Minibinder edits against a THAP4-like heme-binding beta-barrel protein from Acidithrix

Target sequence: MENGAVIEAVCGRFVGRGSGTYPTIADFEYNEITIFSLSKKGFIKYSQGTTSIGDDTPMHQEMGYLRLGADQSVEFLVVQPTGLTEVSVGSVAILGDGSVEISSGCVPMSSPSAKAVRRIERKFTFDSLGLAYWISMATNDVFLSHHLSGVLTRKVSVN

Starting binder, 88 residues: DDDDDDDDEEYLLTIFRFTARGDPGAFDVLFANFRDLKAKLAKLYGFDPSSSDEFELLLKFMKKFSEKHGLDFPELKKKFKEWRRRRR

Predicted structure:
């Protein structure tokens, strides 16, 4: 498998905290569980769920697929319950320290009832300890600006 | 029993390693977690949490944490300076 090192770094269960900001909303934080899992057919499933700090009330969920292509290309497909669908394109790099960086972006498609989002950009960095991410968003009223970031610890399932 | 302290330190260690690598947003996560845990960390690492300059407190904590866990504090200090420059 030509992307074996990437798959090894990306696939896992990641638990930690994230935070959100945006010019039009108050800052917030959340607990997160994010899972990238390799199917028997060789595609990578993605799921993410967040809960509020303190009372663990559900906040956001999303799911999708990460597709690894030739020449370090990636596609990241994500469906959000807010009515957004992302077909993002980007690239993967293995950095000098062995960490794996995936960057992607798109103009998402909105369902008829969803609020429009003009662009989403995602950067994920994976290593043996965990996953760090940085997500930026543009709307009709706000140029592309930082929206979400987090650091998650890789959880080892030994049984 | 202080099992929660071990989880906090494992998570902080993860944050520090991403921060030293220069990953975007990692230092913001470090600062947010430092502020949330400041009283607890002051007890564990021996500093006065009532100082008015949170950036100096963060740097003191980073040095103590790096010493305990064998991390590269000079590299982390370099990232701190770069992060401060961007936050003006």
């Amino acid at each position: 498998m030509e992307n074996g090192a990437v798959i090894e770094a990306v696939c896992g269960r990641f638990v930690g905290r994230g935070s959100g900001t945006y010019p039009t909303i108050a800052d917030f934080e959340y607990n997160e569980i994010t899972i990238f899992s390799l199917s028997k057919k060789g595609f990578i499933k993605y799921s993410q769920g967040t809960t509020s700090i303190g009372d663990d009330t559900p906040m956001h969920q999303e799911m999708g697929y990460l597709r690894l292509g030739a020449d370090q290309s990636v596609e990241f497909l994500v469906v959000q319950p807010t009515g957004l669908t992302e077909v993002s394109v980007g690239s993967v790099a293995i950095l000098g320290d062995g960490s794996v960086e995936i960057s992607s972006g798109c103009v998402p498609m909105s369902s008829p009832s969803a609020k429009a989002v003009r662009r989403i950009e995602r950067k994920f960095t994976f290593d043996s300890l965990g996953l760090a991410y940085w997500i930026s968003m543009a709307t009709n009223d706000v140029f592309l600006s930082h929206h979400l970031s987090g650091v998650l610890t890789r959880k080892v399932s030994v049984n | 029993d202080d099992d929660d302290d071990d989880d906090d330190e494992e998570y902080l260690l993860t944050i520090f390693r991403f921060t030293a690598r220069g990953d975007p947003g990692a230092f913001d996560v470090l600062f947010a977690n430092f502020r949330d845990l400041k009283a607890k960390l002051a007890k564990l690492y021996g500093f006065d949490p009532s100082s008015s300059d949170e950036f100096e407190l963060l740097l003191k904590f980073m040095k103590k944490f790096s010493e305990k866990h064998g991390l590269d504090f000079p590299e982390l200090k370099k990232k701190f300076k770069e992060w401060r420059r961007r936050r003006r």

The site on this Acidithrix THAP4-like protein consists of strands carrying Gly16, Arg17, Thr125, Asp127, Ala132, Trp134 and Val151, with loop residues such as Asp97, Leu129 and Lys155 alongside. The binder faces it with its first two helices and their connecting loop. All structures and outcomes here come from computation, not measurement. Each variant is compared with the parent sequence, the best design so far, and its edits are dropped unless stated otherwise.

The first variant has arginine in place of Glu10 and glutamate in place of Tyr11, both in helix 1. Glu10 grazes target Thr153 and Lys155, while Tyr11 lies against target Gly16, Arg17 and Val151 and hydrogen-bonds to the backbone of the latter two. The predictions make this a loss for binding. No reliable pose emerges, perhaps because glutamate cannot cover the strands as a ring does.

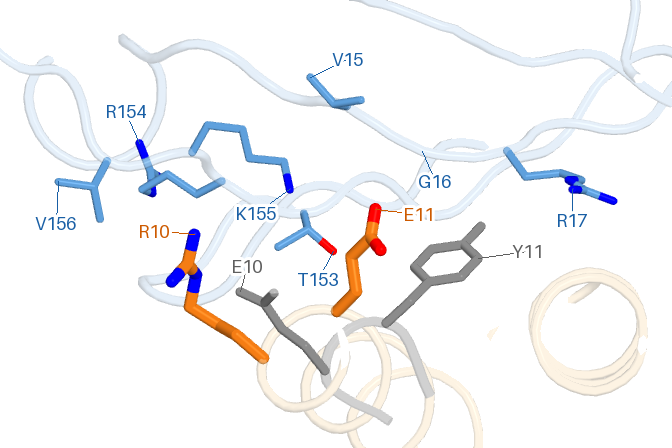
Glutamate at 11 and arginine at 10 near target Arg17 and Lys155, with old side chains gray, new ones orange and target residues blue. In every panel, a dashed line is a polar contact in that particular model; the discussion ignores those that don't recur across predictions.

Glutamate in place of Tyr11 now comes with glutamine in place of Asp36, a helix 2 residue that forms a salt bridge with target Arg17 and sits near the like-charged Glu29. After these edits, the binder is predicted to bind more loosely. Its placement is uncertain, and the shared tyrosine edit is a plausible cause.

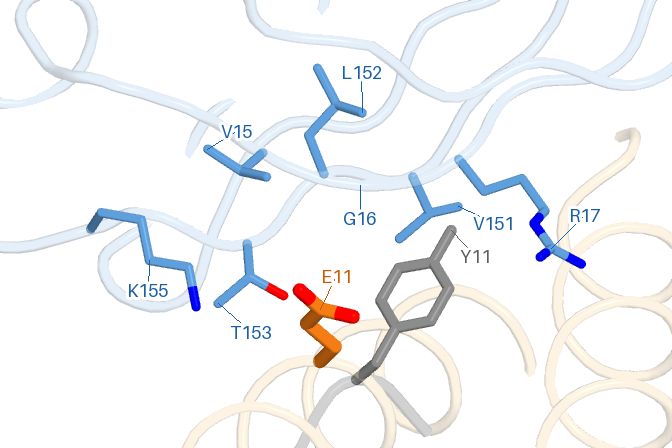
Glutamate in place of Tyr11, with target Gly16, Arg17 and Val151.

Another variant has glutamine in place of both Phe18 and Asp23, and alanine in place of Pro24. Phe18, in helix 1, rests among target Thr125, Asp127, Gly130, Leu131, Ala132 and Val151. In the loop, Asp23 touches target Thr125, and Pro24 meets Lys123 and Trp134. This binder is expected to bind less avidly than the parent sequence. It finds no clear pose, possibly for want of nonpolar contact.

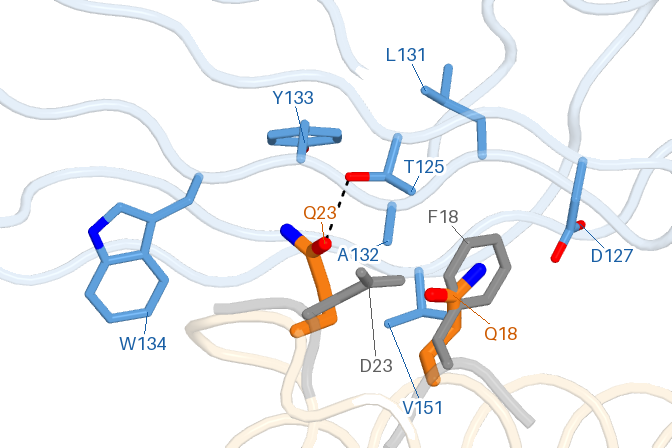
Glutamines at 18 and 23, with target Thr125, Ala132 and Val151.

Next come phenylalanine in place of Tyr11, lysine in place of Ile15 and glutamine in place of Arg21. Beside the tyrosine, Ile15 touches target Val151, and Arg21 forms salt bridges with target Asp97 and Asp127. In the model, these edits hurt binding. The pose is unresolved, and the lost hydroxyl, added charge or neutralized arginine could each be responsible.

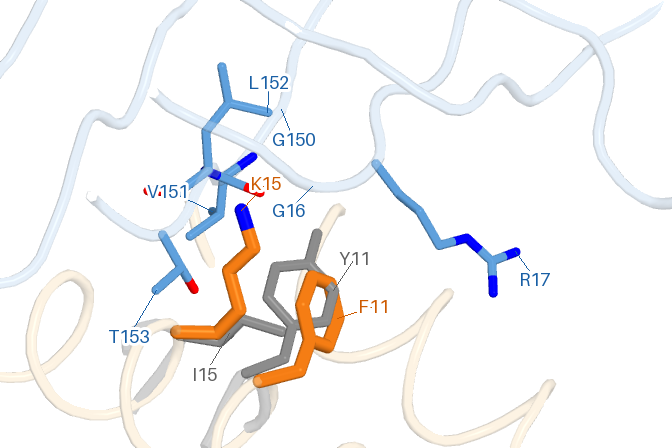
Phenylalanine at 11 and lysine at 15, laid onto the parent's pose by target Arg17 and Val151.

The following variant has glutamate in place of Asp4, valine in place of Asn33 and tyrosine in place of His69. Only Asn33, in helix 2, reaches the target, brushing its Arg17. The computed result is a large gain for binding, and this becomes the parent sequence. The new residues make no more contact than the old, but binder Arg17 gains a salt bridge to target Asp127, and binder Asp36 no longer crowds target Glu29. The effect may be indirect, and no single edit can be credited.

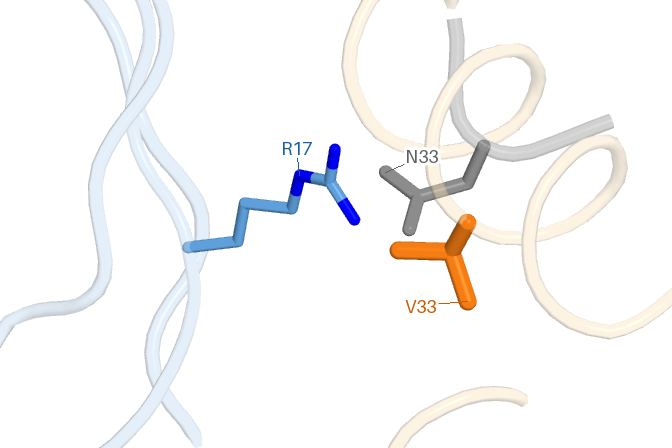
Valine in place of Asn33, with target Arg17.

Phenylalanine in place of Tyr11 is then joined by methionine in place of binder Arg17 and alanine in place of Arg21. The tyrosine now also touches target Thr153, both arginines pair with target Asp127, and Arg21 also pairs with Asp97. After these edits, the binder is predicted to bind far more loosely. No dependable pose remains, plausibly because the hydroxyl and both positive charges go together.

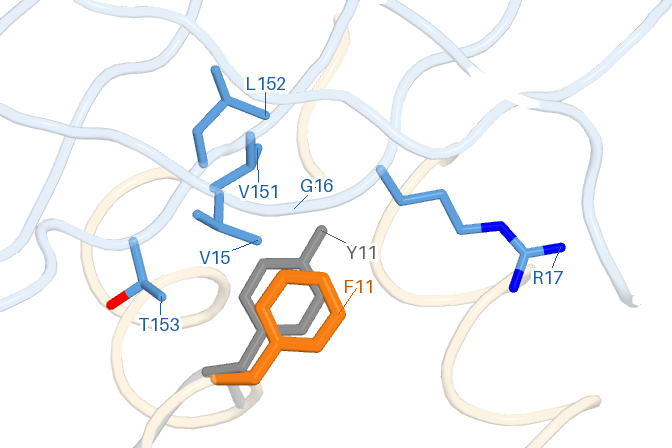
Phenylalanine at 11, laid onto the parent's pose by target Arg17 and Val151.

A related variant has glutamate in place of the strand-binding Tyr11 and leucine in place of binder Arg17, which contacts target Asp127 and Leu129. It is expected to bind much less avidly than the parent sequence. The model cannot place it with confidence. Leucine cannot form a salt bridge, though the tyrosine edit might suffice to explain the result.

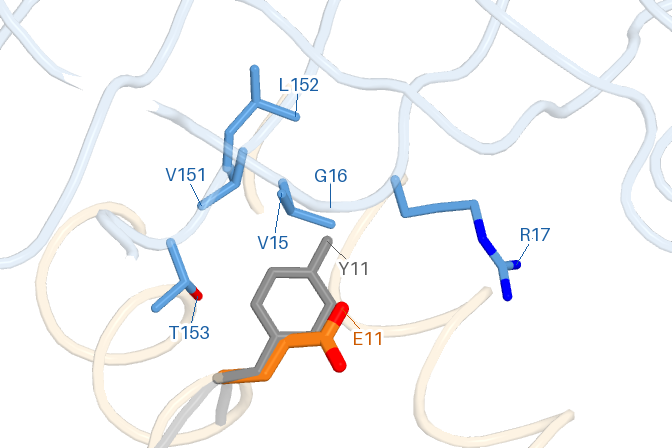
Glutamate at 11, with target Arg17, Val151 and Thr153.

Glutamine in place of Asp36, the salt-bridge partner of target Arg17, is tested alone. The edit hurts predicted binding. Glutamine still hydrogen-bonds to that arginine, but binder Tyr11 and Thr14 lose their packing against target Thr153. A neutral amide probably holds helix 2 less firmly than a charge pair.

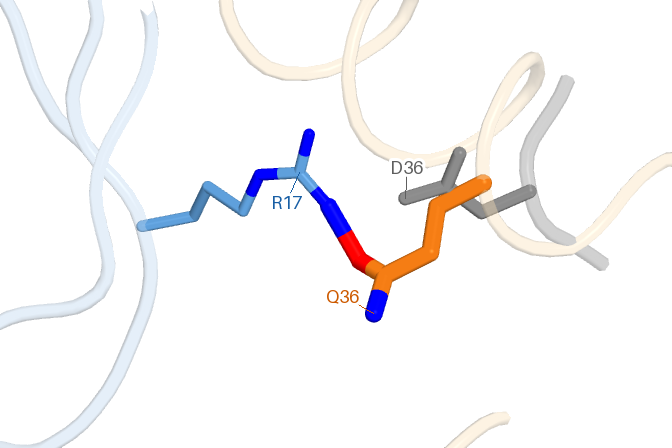
Glutamine in place of Asp36, with target Arg17.

Histidine in place of Asp7, which only skims target Lys155, is paired with valine in place of Phe18, whose ring spans the patch around target Ala132. As modelled, this is a loss for binding. Histidine stays peripheral, and valine reaches just Ala132 and Val151. Salt bridges from binder Arg17 to target Asp127 and from binder Arg21 to target Asp97 also disappear. Valine seems too small for the patch.

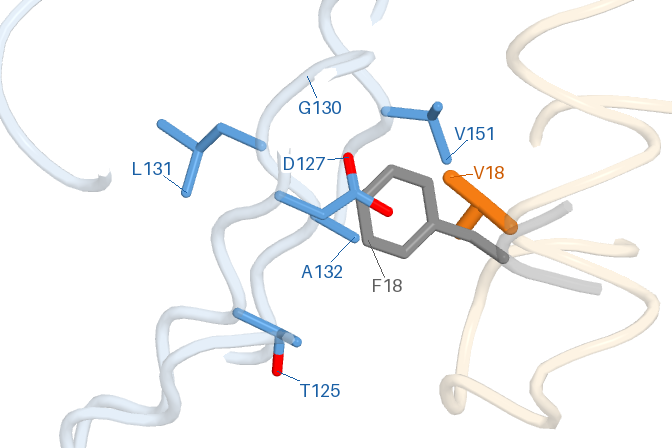
Valine in place of Phe18, with target Asp127, Ala132 and Val151.

The next variant has isoleucine in place of Glu9 in helix 1 and glutamine in place of Glu54 in helix 3, neither in steady contact with the target. After these edits, the binder is predicted to bind tighter, and it becomes the parent sequence. The new residues also stay clear of the target, so contacts do not explain the gain.

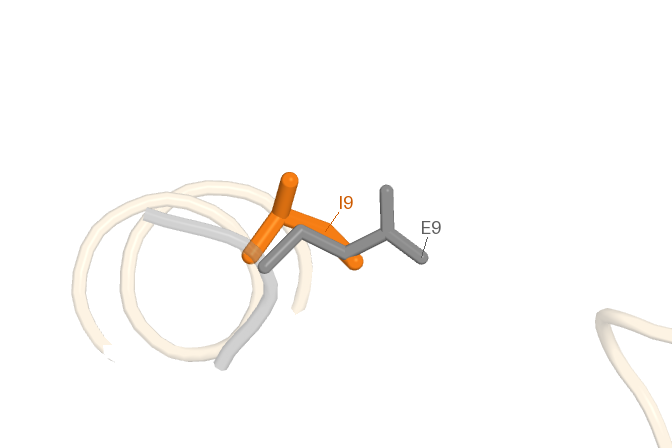
Isoleucine in place of Glu9, with no target residue near enough to draw.

Asparagine in place of Phe18 is a lone edit to the ring lying over target Leu131, Ala132 and Val151. This binder is expected to bind far less avidly than the parent sequence. It has no trustworthy pose. Together with the glutamine and valine variants, this suggests that the patch needs a large nonpolar side chain.

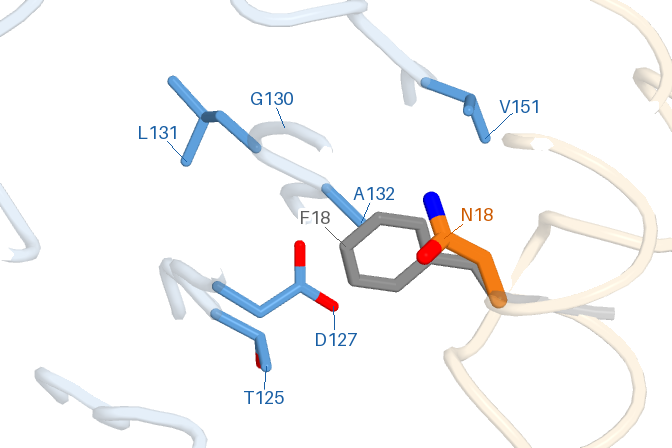
Asparagine in place of Phe18, with target Thr125, Ala132 and Val151.

Phenylalanine in place of Tyr11 and leucine in place of Phe18 alter both aromatic contacts around target Val151. The pair greatly hurts computed binding. The pose is again uncertain. Greasiness alone appears insufficient: the hydroxyl at 11, the flat ring at 18, or both may matter.

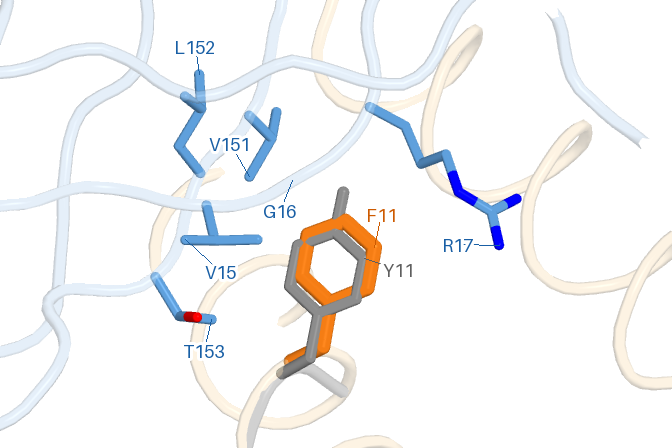
Phenylalanine in place of Tyr11, with target Arg17, Val151 and Thr153.

Another combination is serine in place of Glu10, tryptophan in place of Tyr11 and lysine in place of Pro24. Glu10 now forms a salt bridge with target Lys155, Tyr11 bonds to the strand backbone, and Pro24 leans on target Trp134. The prediction is a large loss for binding. No convincing pose appears. Tryptophan may not reproduce tyrosine's hydrogen-bond geometry, but the other edits could contribute.

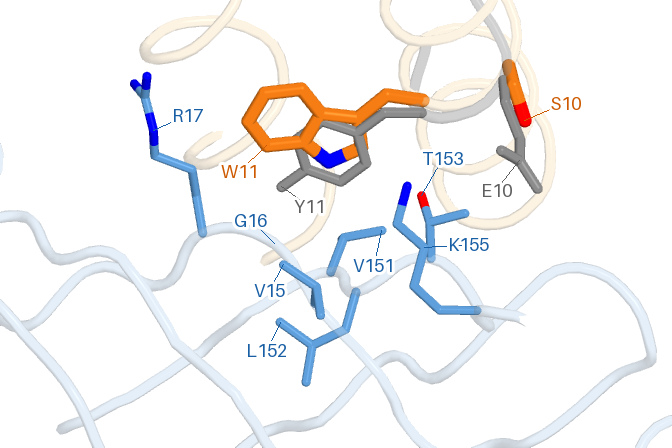
Tryptophan at 11 and serine at 10, with target Arg17, Val151 and Lys155.

Glutamate in place of Gly25 changes a loop residue that lightly touches target Trp134 and Ser149. After this edit, the binder is predicted to bind much more loosely. Glutamate presses against Trp134, while binder Tyr11 and Thr14 lose hold of target Thr153. The added side chain may strain the loop or shift helix 1.

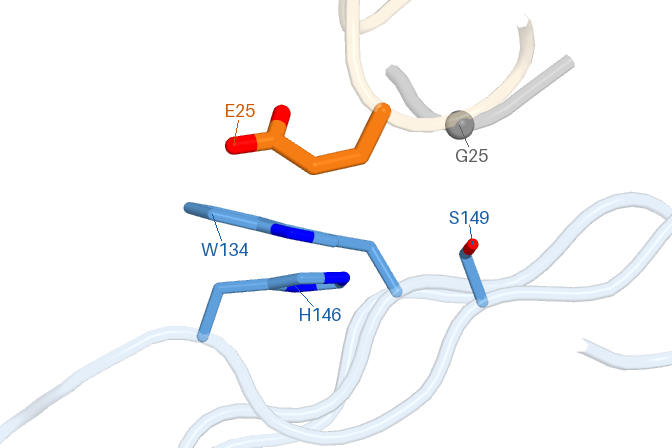
Glutamate in place of Gly25, with target Trp134, His146 and Ser149.

Isoleucine in place of Thr14 accompanies valine in place of Ile15. Thr14 touches target Leu129 and hydrogen-bonds to Thr153, and Ile15 meets target Val151. This binder is expected to bind less avidly than the parent sequence. The new residues still touch Thr153 and Val151, and helix 2 gains contacts, but the hydrogen bond goes and both aromatic residues lose some packing. The missing threonine hydroxyl is a likely contributor.

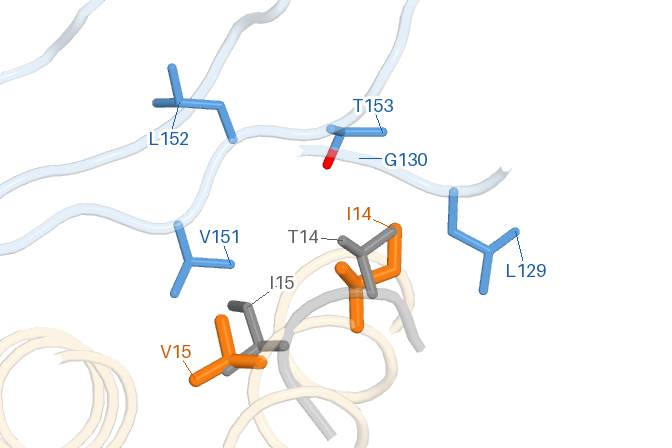
Isoleucine at 14 and valine at 15, with target Leu129, Val151 and Thr153.

Arginine in place of Glu10, the salt-bridge partner of target Lys155, returns on its own. The edit helps modelled binding and enters the parent sequence. Arginine puts like charges together, yet binder Thr14 gains a hydrogen bond to the backbone of target Leu129. Helix 1 may seat better without the salt bridge. This also points to the tyrosine edit behind the first variant's loss, although the parent differed.

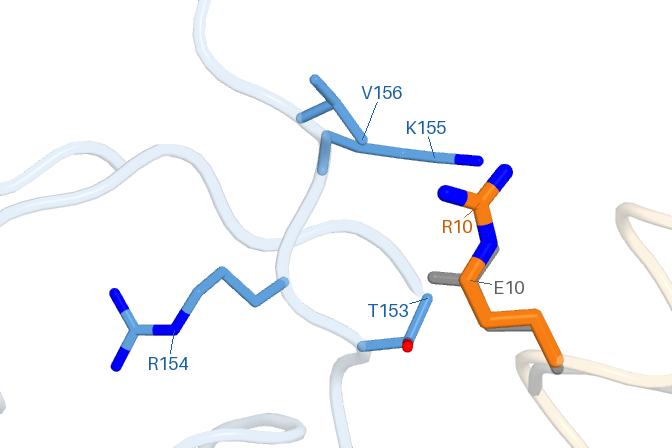
Arginine in place of Glu10, with target Thr153 and Lys155.

Serine in place of Pro24 comes with methionine in place of both Ala26 and Val29. Pro24 rests on target Trp134, while in helix 2 Ala26 grazes target Val151 and Val29 covers Gly150 and Val151. The computed outcome is a large loss for binding. Serine leaves the target, Met26 meets Val151, and Met29 moves to target Arg17 and Gly18. Binder Thr14 loses its bond to Leu129, suggesting that the longer side chains or the altered loop displace the helices.

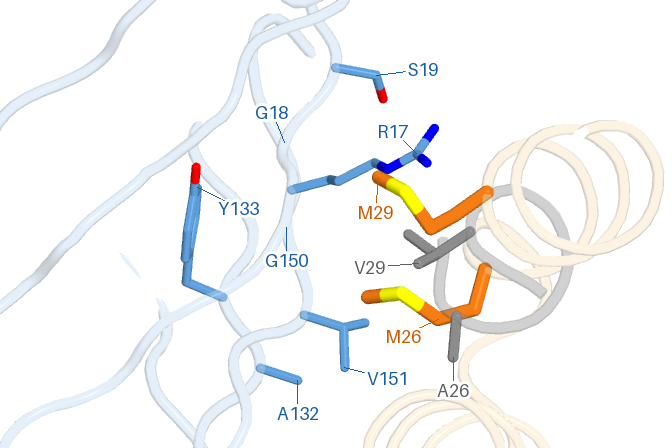
Methionines at 26 and 29, with target Arg17, Gly18 and Val151.

The best design carries Glu4, Ile9, Arg10, Val33, Gln54 and Tyr69. Its interface is modelled with confidence, and it is predicted to bind far better than the start.

Final sequence: DDDEDDDDIRYLLTIFRFTARGDPGAFDVLFAVFRDLKAKLAKLYGFDPSSSDQFELLLKFMKKFSEKYGLDFPELKKKFKEWRRRRR

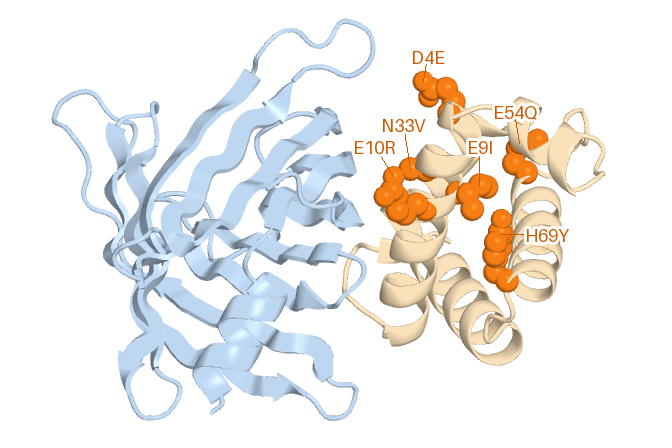
The final complex, target pale blue and binder pale orange, with side chains that differ from the start as orange spheres.

The predictions favor a binder with Phe18 over the patch around target Ala132 and Tyr11 bonded to the backbone of target Arg17 and Val151, though the tyrosine is never edited alone. They favor an acid at 36 for target Arg17, glycine at 25, and arginine over glutamate at 10. Evidence from combined edits also supports binder Arg17 and Arg21 facing the target's aspartates, a hydroxyl at 14 for target Thr153, Pro24 against target Trp134, and nonpolar Ile15 and Val29 beside target Val151. They argue against smaller or polar residues at 18, replacing Tyr11, neutralizing the charge pairs at 17, 21 and 36, and adding bulk at the start of helix 2.